User: The target is a glyoxalase from Devosia ginsengisoli.

Target sequence: MQTSSLYPLIQVGDVEATARFYETTLGFTRIFSSDWYVQLRAASEHPFEIALIDQDHDSIPEPARGPSRNVILSFYVEDAAAEYARLSDGALAIAQPLRDEVFGQRHFIAADPNGILLDIITPIEPDPEWLAANSA

Starting antibody Fv, numbered sequentially along each chain (H: heavy, L: light): VH: QVQLVQSGAEVKKPGASVKVSCKASGYTSPYNIINWVRQAPGQGLEWMGNIYTQFDKTNYNEKFKNRVTMTRDTSTSTVYMELSSLRSEDTAVYYCARQFVYEFDYWGQGTLVTVSS VL: DIVMTQSPDSLAVSLGERATINCKSSQSLAGEYNNNNLLTWYQQKPGQPPKLLIYWASSRASGVPDRFSGSGSGTDFTLTISSLQAEDVAVYYCQNIVKRPFTFGGGTKVEIK

Backbone model:
Amino acid sequence: MQTSSLYPLIQVGDVEATARFYETTLGFTRIFSSDWYVQLRAASEHPFEIALIDQDHDSIPEPARGPSRNVILSFYVEDAAAEYARLSDGALAIAQPLRDEVFGQRHFIAADPNGILLDIITPIEPDPEWLAANSA
Amino acid sequence: QVQLVQSGAEVKKPGASVKVSCKASGYTSPYNIINWVRQAPGQGLEWMGNIYTQFDKTNYNEKFKNRVTMTRDTSTSTVYMELSSLRSEDTAVYYCARQFVYEFDYWGQGTLVTVSS
Amino acid sequence: DIVMTQSPDSLAVSLGERATINCKSSQSLAGEYNNNNLLTWYQQKPGQPPKLLIYWASSRASGVPDRFSGSGSGTDFTLTISSLQAEDVAVYYCQNIVKRPFTFGGGTKVEIK
């Protein structure tokens, strides 16, 4: 299967409000917008996109209607600590504060207004003991 | 349609505690942030803190940090605000409000707490 | 804490005339992106909870009449009622939603002159 584009489509309760969250908080821009669907482009030189759809829209098969759940959107950023300092004392829900992982991530985890997790990551050197154990 | 229904009015003595409930109904999203705001008689609005219902995470206004506890019961869609070591200046109407994105779009009816000797 | 200062404390306006309420913050409420300002206006009538009126400084909430408008940016914001109606008699509050604690202005009582 040859694919010319790929993006997650997230089912949400309020498309306009969710779109404005991504624009205001994470610097996304709209590339298409309607009352039930919005396409967003990330603040990136690459064409990374997500889309938002009204969770009850009739283009969704009826048994699958409802809010999207158990999804993590992962963002590699230049300085996760700087983003944390900027965002952690405001209206953004912080599910996990900034920390370093043995497998080579400095990151924090936030949530959008719908409960979708936002993992904001800067790569760091993995713990040498962990790396040795996982290269064997 | 979203509704927030709070527990009834309370009269307390100084030094006691009060626990106010806020039950959500008609909700279309499982993820809410519930804020607590109080208003003393004839006074303005004062933000006390919030609770993230999906994570059981709380943020308190530092003014109340050692006296306020916010909790949730997901099985009943209810959040609670408990204020301890009550003083006469804690006499107020206590509101719960849903936060969606950045605005408090739905408010409970308010709970009057009167603290008197 | 961000201090929110409203002026005037009270305002008497004739029916059909313009009412103007000012709100000033001690720190900028501008978001980093798209010039969004994270300021909210509420209307509160006697014996009722506050009601959402304006969000992001200038966006009207659902069901709010066109006579209500919000403007301003950074630290200086205005709520305007272009033609005051009898049902607009209330106390109006601005709120910072940029940083916790999410502080409110002291309120502005609007009355019929």
């Amino acid at each position: 299967m040859q694919t010319s584009s790929l993006y997650p489509l997230i089912q949400v309760g309020d498309v306009e409000a969710t779109a404005r969250f991504y624009e205001t908080t994470l610097g996304f821009t709209r590339i298409f917008s309607s009352d039930w669907y919005v396409q967003l482009r990330a603040a990136s030189e690459h064409p990374f996109e997500i889309a938002l759809i009204d969770q009850d829209h009739d283009s969704i098969p009826e048994p699958a209607r409802g809010p999207s759940r158990n999804v993590i959107l992962s963002f590699y950023v230049e300085d996760a600590a700087a983003e944390y300092a900027r965002l952690s004392d405001g209206a953004l829900a912080i599910a996990q504060p900034l920390r370093d992982e043995v497998f080579g991530q400095r990151h924090f985890i936030a949530a959008d207004p719908n409960g979708i997790l936002l993992d904001i990551i800067t790569p760091i050197e993995p713990d040498p003991e962990w790396l040795a154990a996982n290269s064997a | 349609q979203v509704q927030l229904v709070q527990s009834g009015a309370e009269v307390k003595k100084p030094g006691a505690s009060v626990k106010v409930s806020c039950k959500a109904s008609g909700y279309t999203s499982p993820y809410n942030i519930i804020n607590w705001v109080r208003q003393a008689p004839g006074q303005g609005l004062e933000w006390m803190g919030n609770i993230y219902t999906q994570f059981d995470k709380t943020n308190y206004n530092e003014k109340f940090k050692n006296r306020v506890t916010m909790t949730r019961d997901t099985s009943t869609s209810t959040v609670y605000m408990e204020l301890s070591s009550l003083r006469s200046e804690d006499t107020a109407v206590y509101y719960c409000a849903r936060q969606f994105v950045y605005e408090f779009d739905y408010w409970g009816q308010g709970t009057l707490v009167t603290v008197s000797s | 804490d961000i201090v929110m200062t409203q002026s005037p404390d009270s305002l008497a306006v004739s029916l059909g005339e313009r009412a103007t309420i000012n709100c000033k913050s001690s720190q900028s409420l501008a978001g980093e992106y798209n010039n969004n300002n994270l300021l909210t206006w509420y209307q509160q009538k006697p014996g009722q909870p506050p009601k959402l009126l304006i969000y992001w400084a200038s966006s009207r909430a659902s069901g709010v009449p066109d006579r209500f408008s919000g403007s301003g940016s950074g630290t200086d914001f205005t709520l305007t009622i272009s033609s005051l109606q009898a049902e607009d008699v209330a106390v109006y509050y601005c709120q910072n939603i940029v940083k916790r604690p999410f502080t409110f202005g002291g309120g502005t009582k609007v009355e019929i002159k």

All structures and binding outcomes here are computed predictions, and none has been measured.

The first trial is H:Y31V+H:Y52D. What happens?

Model: The pair is predicted to strengthen binding greatly and becomes the template, the best design so far. In CDR-H1, H:Y31 lies against target N114 and G115, whereas the smaller valine meets P113. In CDR-H2, the aspartate gives up most of the tyrosine's contact with target A93. H:S29 and H:Q99 gain hydrogen bonds to the backbone of target P113 and A91, respectively. Shedding bulk may let the loops settle closer, but neither change is isolated.

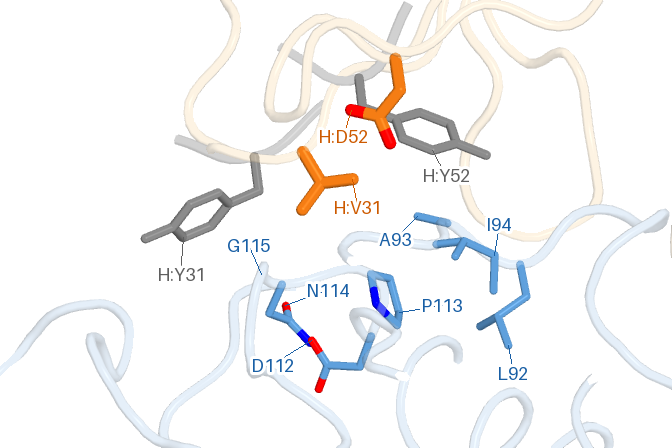
H:Y31V+H:Y52D beside target A93 and P113, with old side chains gray, new ones orange and target residues blue. Dashes in these pictures mark polar contacts in a single prediction; the discussion ignores those that don't recur across predictions.

User: What about L:N34R+L:F102W?

Model: This is a far poorer predicted binder. In CDR-L1, arginine trades a hydrogen bond to the backbone of target E23 for a salt bridge with that residue, but approaches the like-charged target R30. The CDR-L3 tryptophan keeps the phenylalanine's partners, target G90 and A91. H:Q99 loses its hydrogen bond and L:E32 its salt bridge to target R86. Repulsion or added bulk could be responsible.

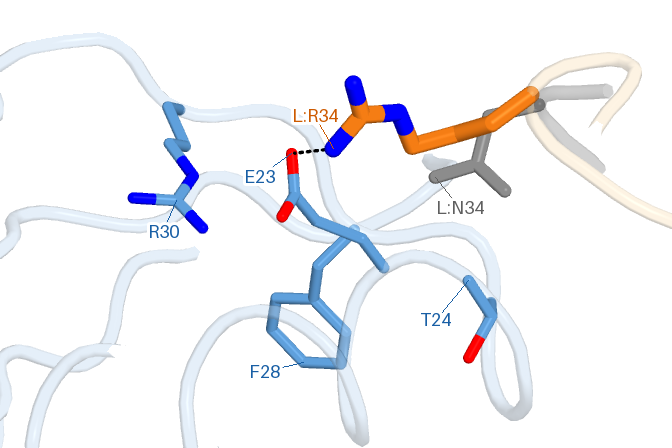
L:N34R near target E23 and R30.

User: And H:F55V+H:V101I+L:K99L?

Model: By the model, it is much less likely to bind, and no reliable complex emerges. In the template, H:F55 covers target A95 and A111, H:V101 meets F21 and P113, and L:K99 lies against D89. Losing an aromatic ring, enlarging a valine or removing a positive charge beside an aspartate could each hurt.

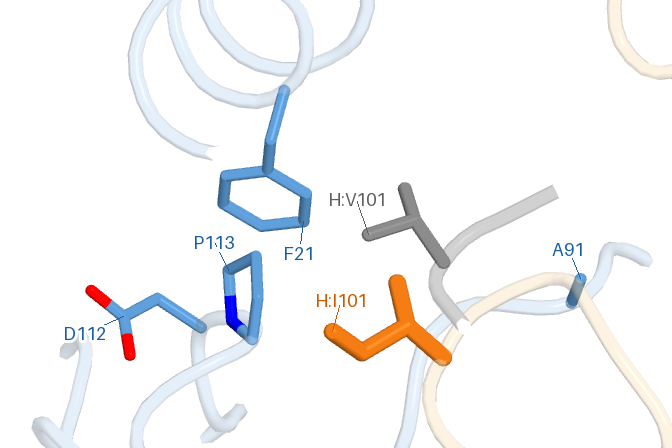
H:V101I near target F21 and P113.

User: How does H:F100I+L:Y33L+L:K99F fare?

Model: It is expected to be a much weaker binder, with no dependable placement on the target. H:F100 normally touches target A17 and P113, while L:Y33 spans T25, L26 and G27 and hydrogen-bonds to R86, a bond leucine's side chain cannot make. L:K99 again loses its charge, but the causes cannot be separated.

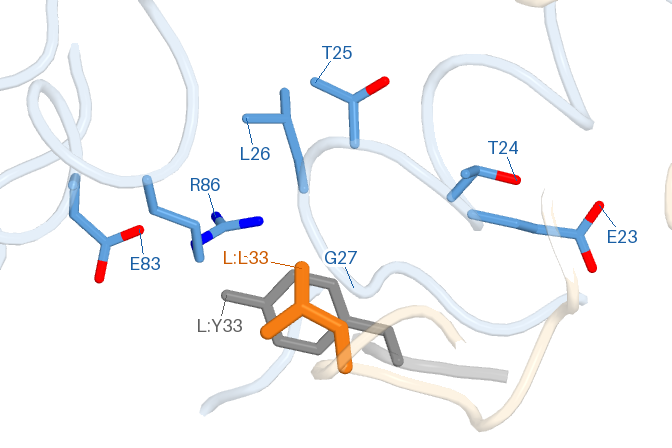
L:Y33L near target T25, L26, G27 and R86.

User: What does L:S59Q do?

Model: Predicted binding is about unchanged, so the template stays. This CDR-L2 serine hydrogen-bonds to target R20, and glutamine rests against the arginine instead. That bond appears replaceable.

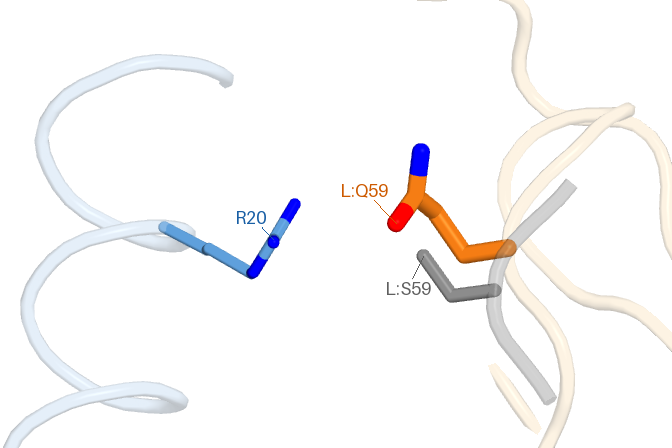
L:S59Q beside target R20.

User: And L:N34K?

Model: It is roughly level with the template by the score and is not kept. The hydrogen bond to target E23 disappears, and lysine only grazes that residue. Neither losing this bond nor adding a positive charge here seems enough to explain the L:N34R+L:F102W result.

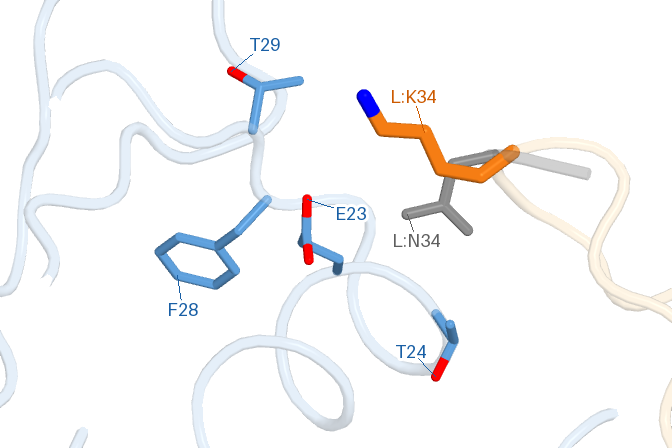
L:N34K near target E23 and T24.

User: What comes of H:Q99L?

Model: It is a better predicted binder and becomes the template. This CDR-H3 position exchanges a hydrogen bond to the backbone of target A91 for nonpolar contact with the same residue, and H:V101 takes over from H:F100 against target A17. Leucine plausibly suits the alanine's small hydrophobic surface better than a polar amide does.

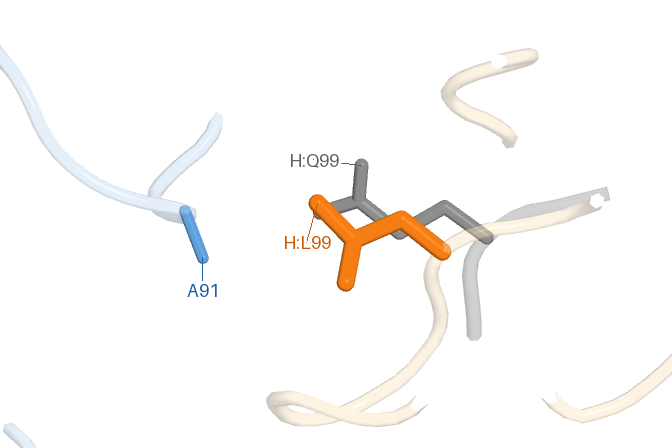
H:Q99L beside target A91.

User: Next is H:F100I+L:V98N.

Model: The pair is predicted to weaken binding sharply, leaving the binder's placement uncertain. In the template, H:F100 lies against target P113, while L:V98 only brushes G90. Both variants containing H:F100I fare badly, suggesting that a flat ring suits the proline, though the change never appears alone.

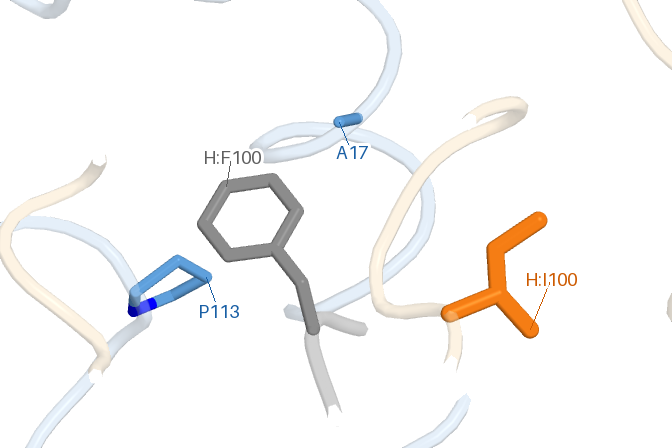
H:F100I, overlaid on the template's pose, near target A17 and P113.

User: What about H:V101I by itself?

Model: It is inferior by the score. Isoleucine touches target A17, F21 and P113 just as valine does, so the contacts do not explain the drop. The space between the target's helix and loop may be too tight for an extra carbon.

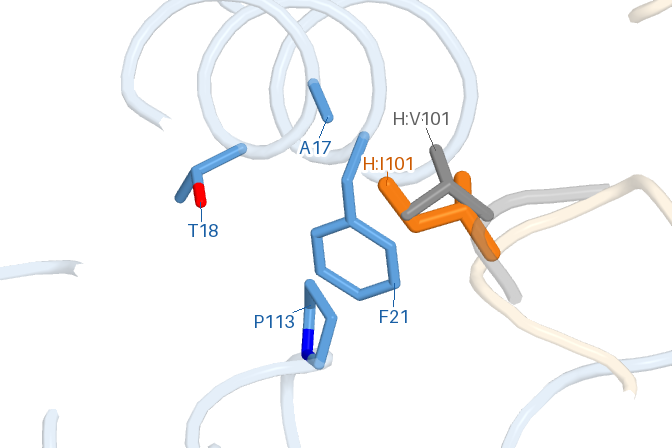
H:V101I among target A17, F21 and P113.

User: And H:P30T+H:I33V+L:F102I?

Model: The model finds it far less likely to bind and cannot place it with confidence. In the template, H:P30 meets target N114, H:I33 meets A93, and L:F102 covers G90 and A91. Threonine may loosen CDR-H1, while the smaller side chains may leave gaps, but none is singled out.

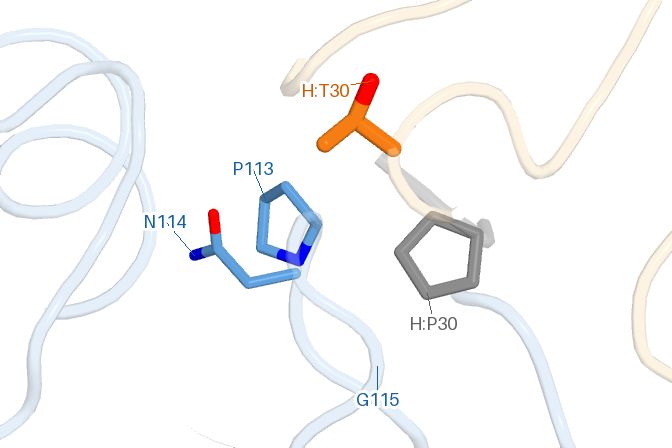
H:P30T near target P113, N114 and G115.

User: How about H:D52S+H:F55N+H:Y102I?

Model: A much weaker binder is expected, without a trustworthy complex. H:D52 only skims target A93 and I94, but H:F55 covers A95 and A111, and H:Y102 contacts T24 and A91 while hydrogen-bonding to T25. Removing these aromatic rings is the likelier cause.

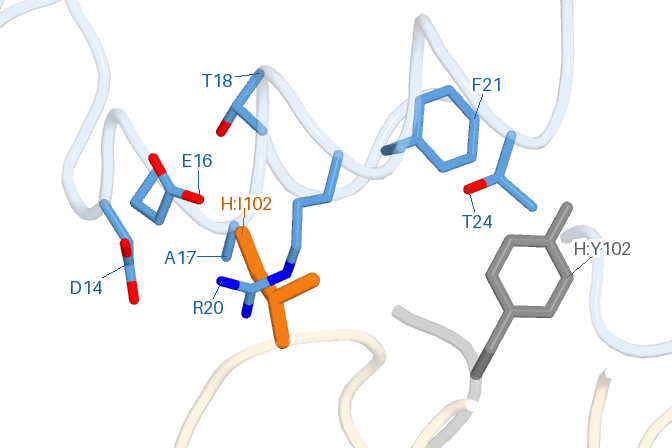
H:Y102I, overlaid on the template's pose, near target R20, F21 and T24.

User: What happens with H:I33F+L:G31V+L:V98K?

Model: The combination is superior by the score and becomes the template. Where H:I33 reaches only target A93, phenylalanine spreads across A91, L92 and A93. L:V31 adds contact with target T24 that glycine lacks, while L:K98 just brushes D89 and G90. H:V31 gains contact with target D112 and a backbone hydrogen bond to P113, as H:S29 loses its own, and H:F55 reaches A93. Broader nonpolar coverage may explain the gain, but the credit belongs to the set.

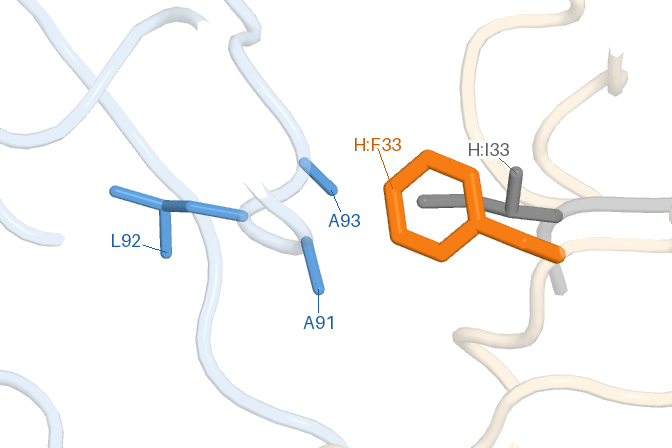
H:I33F beside target A91, L92 and A93.

User: And H:Y102L?

Model: This single change makes a far poorer predicted binder, with no convincing pose. Leucine lacks both the ring that meets target T24 and A91 and the hydroxyl available to bond with T25. The tyrosine looks like an anchor, although which feature matters more is unresolved.

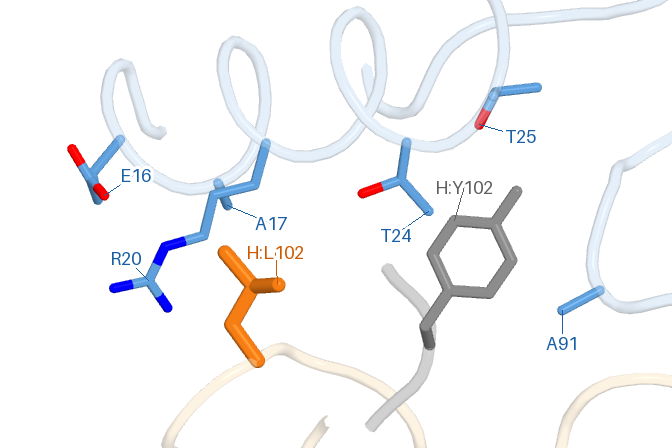
H:Y102L, overlaid on the template's pose, near target T24, T25 and A91.

User: What does L:K98E do?

Model: It is predicted to leave binding much the same, and the template keeps lysine. Either residue only grazes target D89 and G90. Tolerance of a charge reversal suggests that this lysine's charge contributes little to the template.

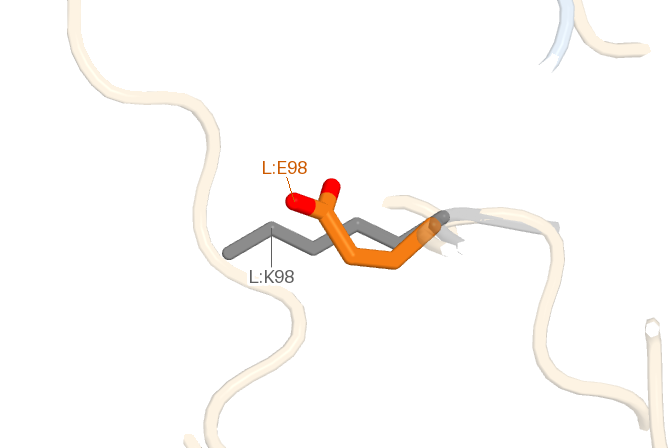
L:K98E, with no target residue close enough to be drawn.

User: Next is H:F55Y+L:Y33L+L:N34G.

Model: It is much less likely to bind, by the model, and its placement is unreliable. Tyrosine adds a hydroxyl where H:F55 meets the nonpolar target A93, I94, A95 and A111. Leucine again removes the L:Y33 ring and its bond to target R86. L:N34 has little contact to lose, though glycine could loosen its loop. Any of these may contribute.

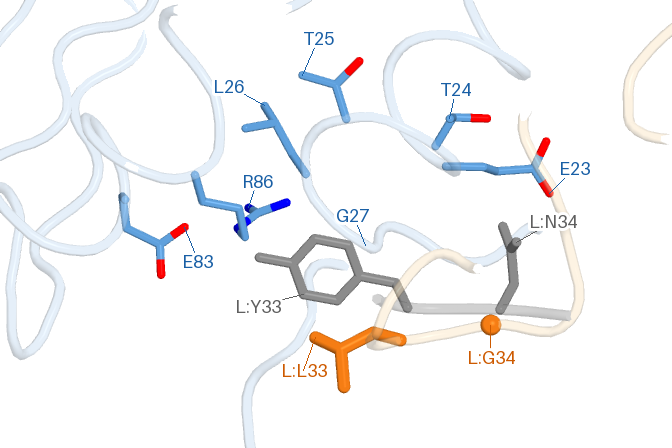
L:Y33L+L:N34G, overlaid on the template's pose, near target E23, T25 and R86.

User: And H:P30S+H:V31L+L:Y33E?

Model: Binding is predicted to weaken greatly. Serine loses the proline's contact with target N114 and merely skims P113. H:L31 keeps the backbone bond to target P113 but trades D112 for A93 and A111, while H:F55 loses A93 and I94, perhaps crowded out. L:E33 makes no lasting contact, even with the oppositely charged target R86. A new hydrogen bond from L:N36 to target T24 evidently does not compensate.

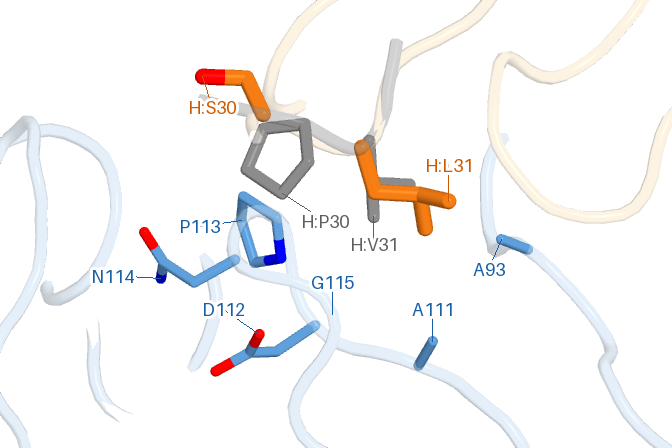
H:P30S+H:V31L near target A93, A111, P113 and N114.

User: What about H:F33Y+L:Y55V?

Model: It is expected to be a weaker binder, so the template stands. H:Y33 hydrogen-bonds to the backbone of target L92 and keeps A93, but loses the ring's contact with A91 and L92. In the framework, valine gives up L:Y55's hydrogen bond and contact with target R20. L:W56 gains target T24, but H:V31, H:L99 and H:V101 lose D112, A91 and R20, respectively. Either change could be costly.

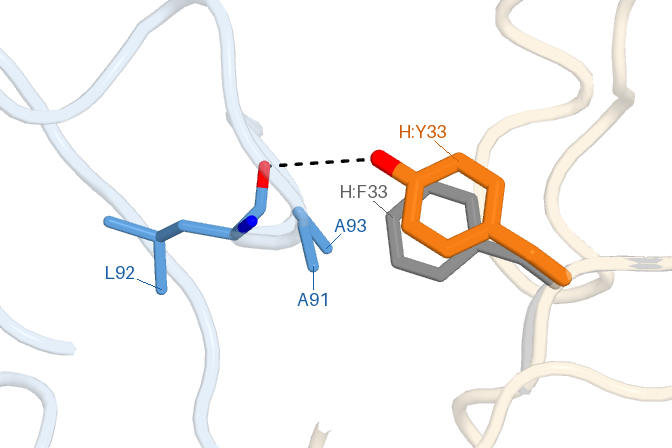
H:F33Y beside target A91, L92 and A93.

User: Which design is best overall?

Model: The template carrying H:Y31V+H:I33F+H:Y52D+H:Q99L+L:G31V+L:V98K is a far better predicted binder than the start, with a confidently modelled interface.

Final sequence: VH: QVQLVQSGAEVKKPGASVKVSCKASGYTSPVNFINWVRQAPGQGLEWMGNIDTQFDKTNYNEKFKNRVTMTRDTSTSTVYMELSSLRSEDTAVYYCARLFVYEFDYWGQGTLVTVSS VL: DIVMTQSPDSLAVSLGERATINCKSSQSLAVEYNNNNLLTWYQQKPGQPPKLLIYWASSRASGVPDRFSGSGSGTDFTLTISSLQAEDVAVYYCQNIKKRPFTFGGGTKVEIK

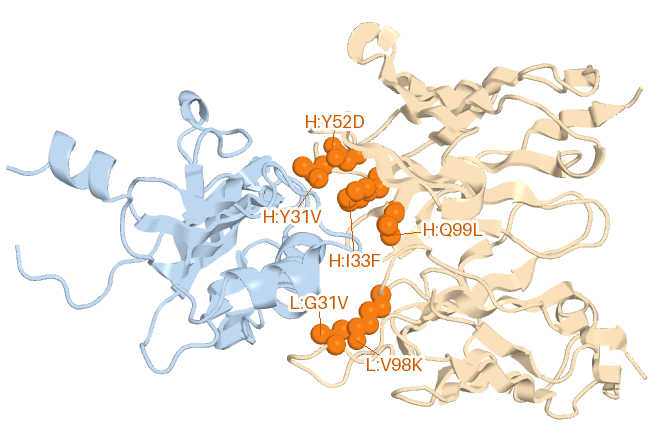
The final complex, with the target pale blue, the binder pale orange and side chains that differ from the start as orange spheres.

User: What does this target want from a binder?

Model: The predictions favor nonpolar coverage of the target's loop from G90 to A95, supplied by H:L99 and the rings of H:F33, H:F55 and L:F102. Only the leucine's benefit is isolated. Around target P113 and N114, the favored design has H:P30, a compact H:V31 and an aromatic H:F100.

Along the target's helix from A17 to L26, the clearest preferences are tyrosine over leucine at H:Y102 and valine over isoleucine at H:V101. Tyrosine also looks favored at L:Y33, although its replacements always come with other changes.

Polar partners complete the modelled interface. H:E103 forms a salt bridge with target R20, which L:Y55 and L:W56 also contact, and L:E32 pairs with target R86. L:K99 lies against target D89, and L:R100 hydrogen-bonds to the backbone from S88 to G90.

There is some freedom at L:N34, L:S59 and L:K98. Elsewhere, the predictions argue against stripping the aromatic rings this design retains, enlarging side chains that already fit, or assuming that a new hydrogen bond or salt bridge makes up for lost contact.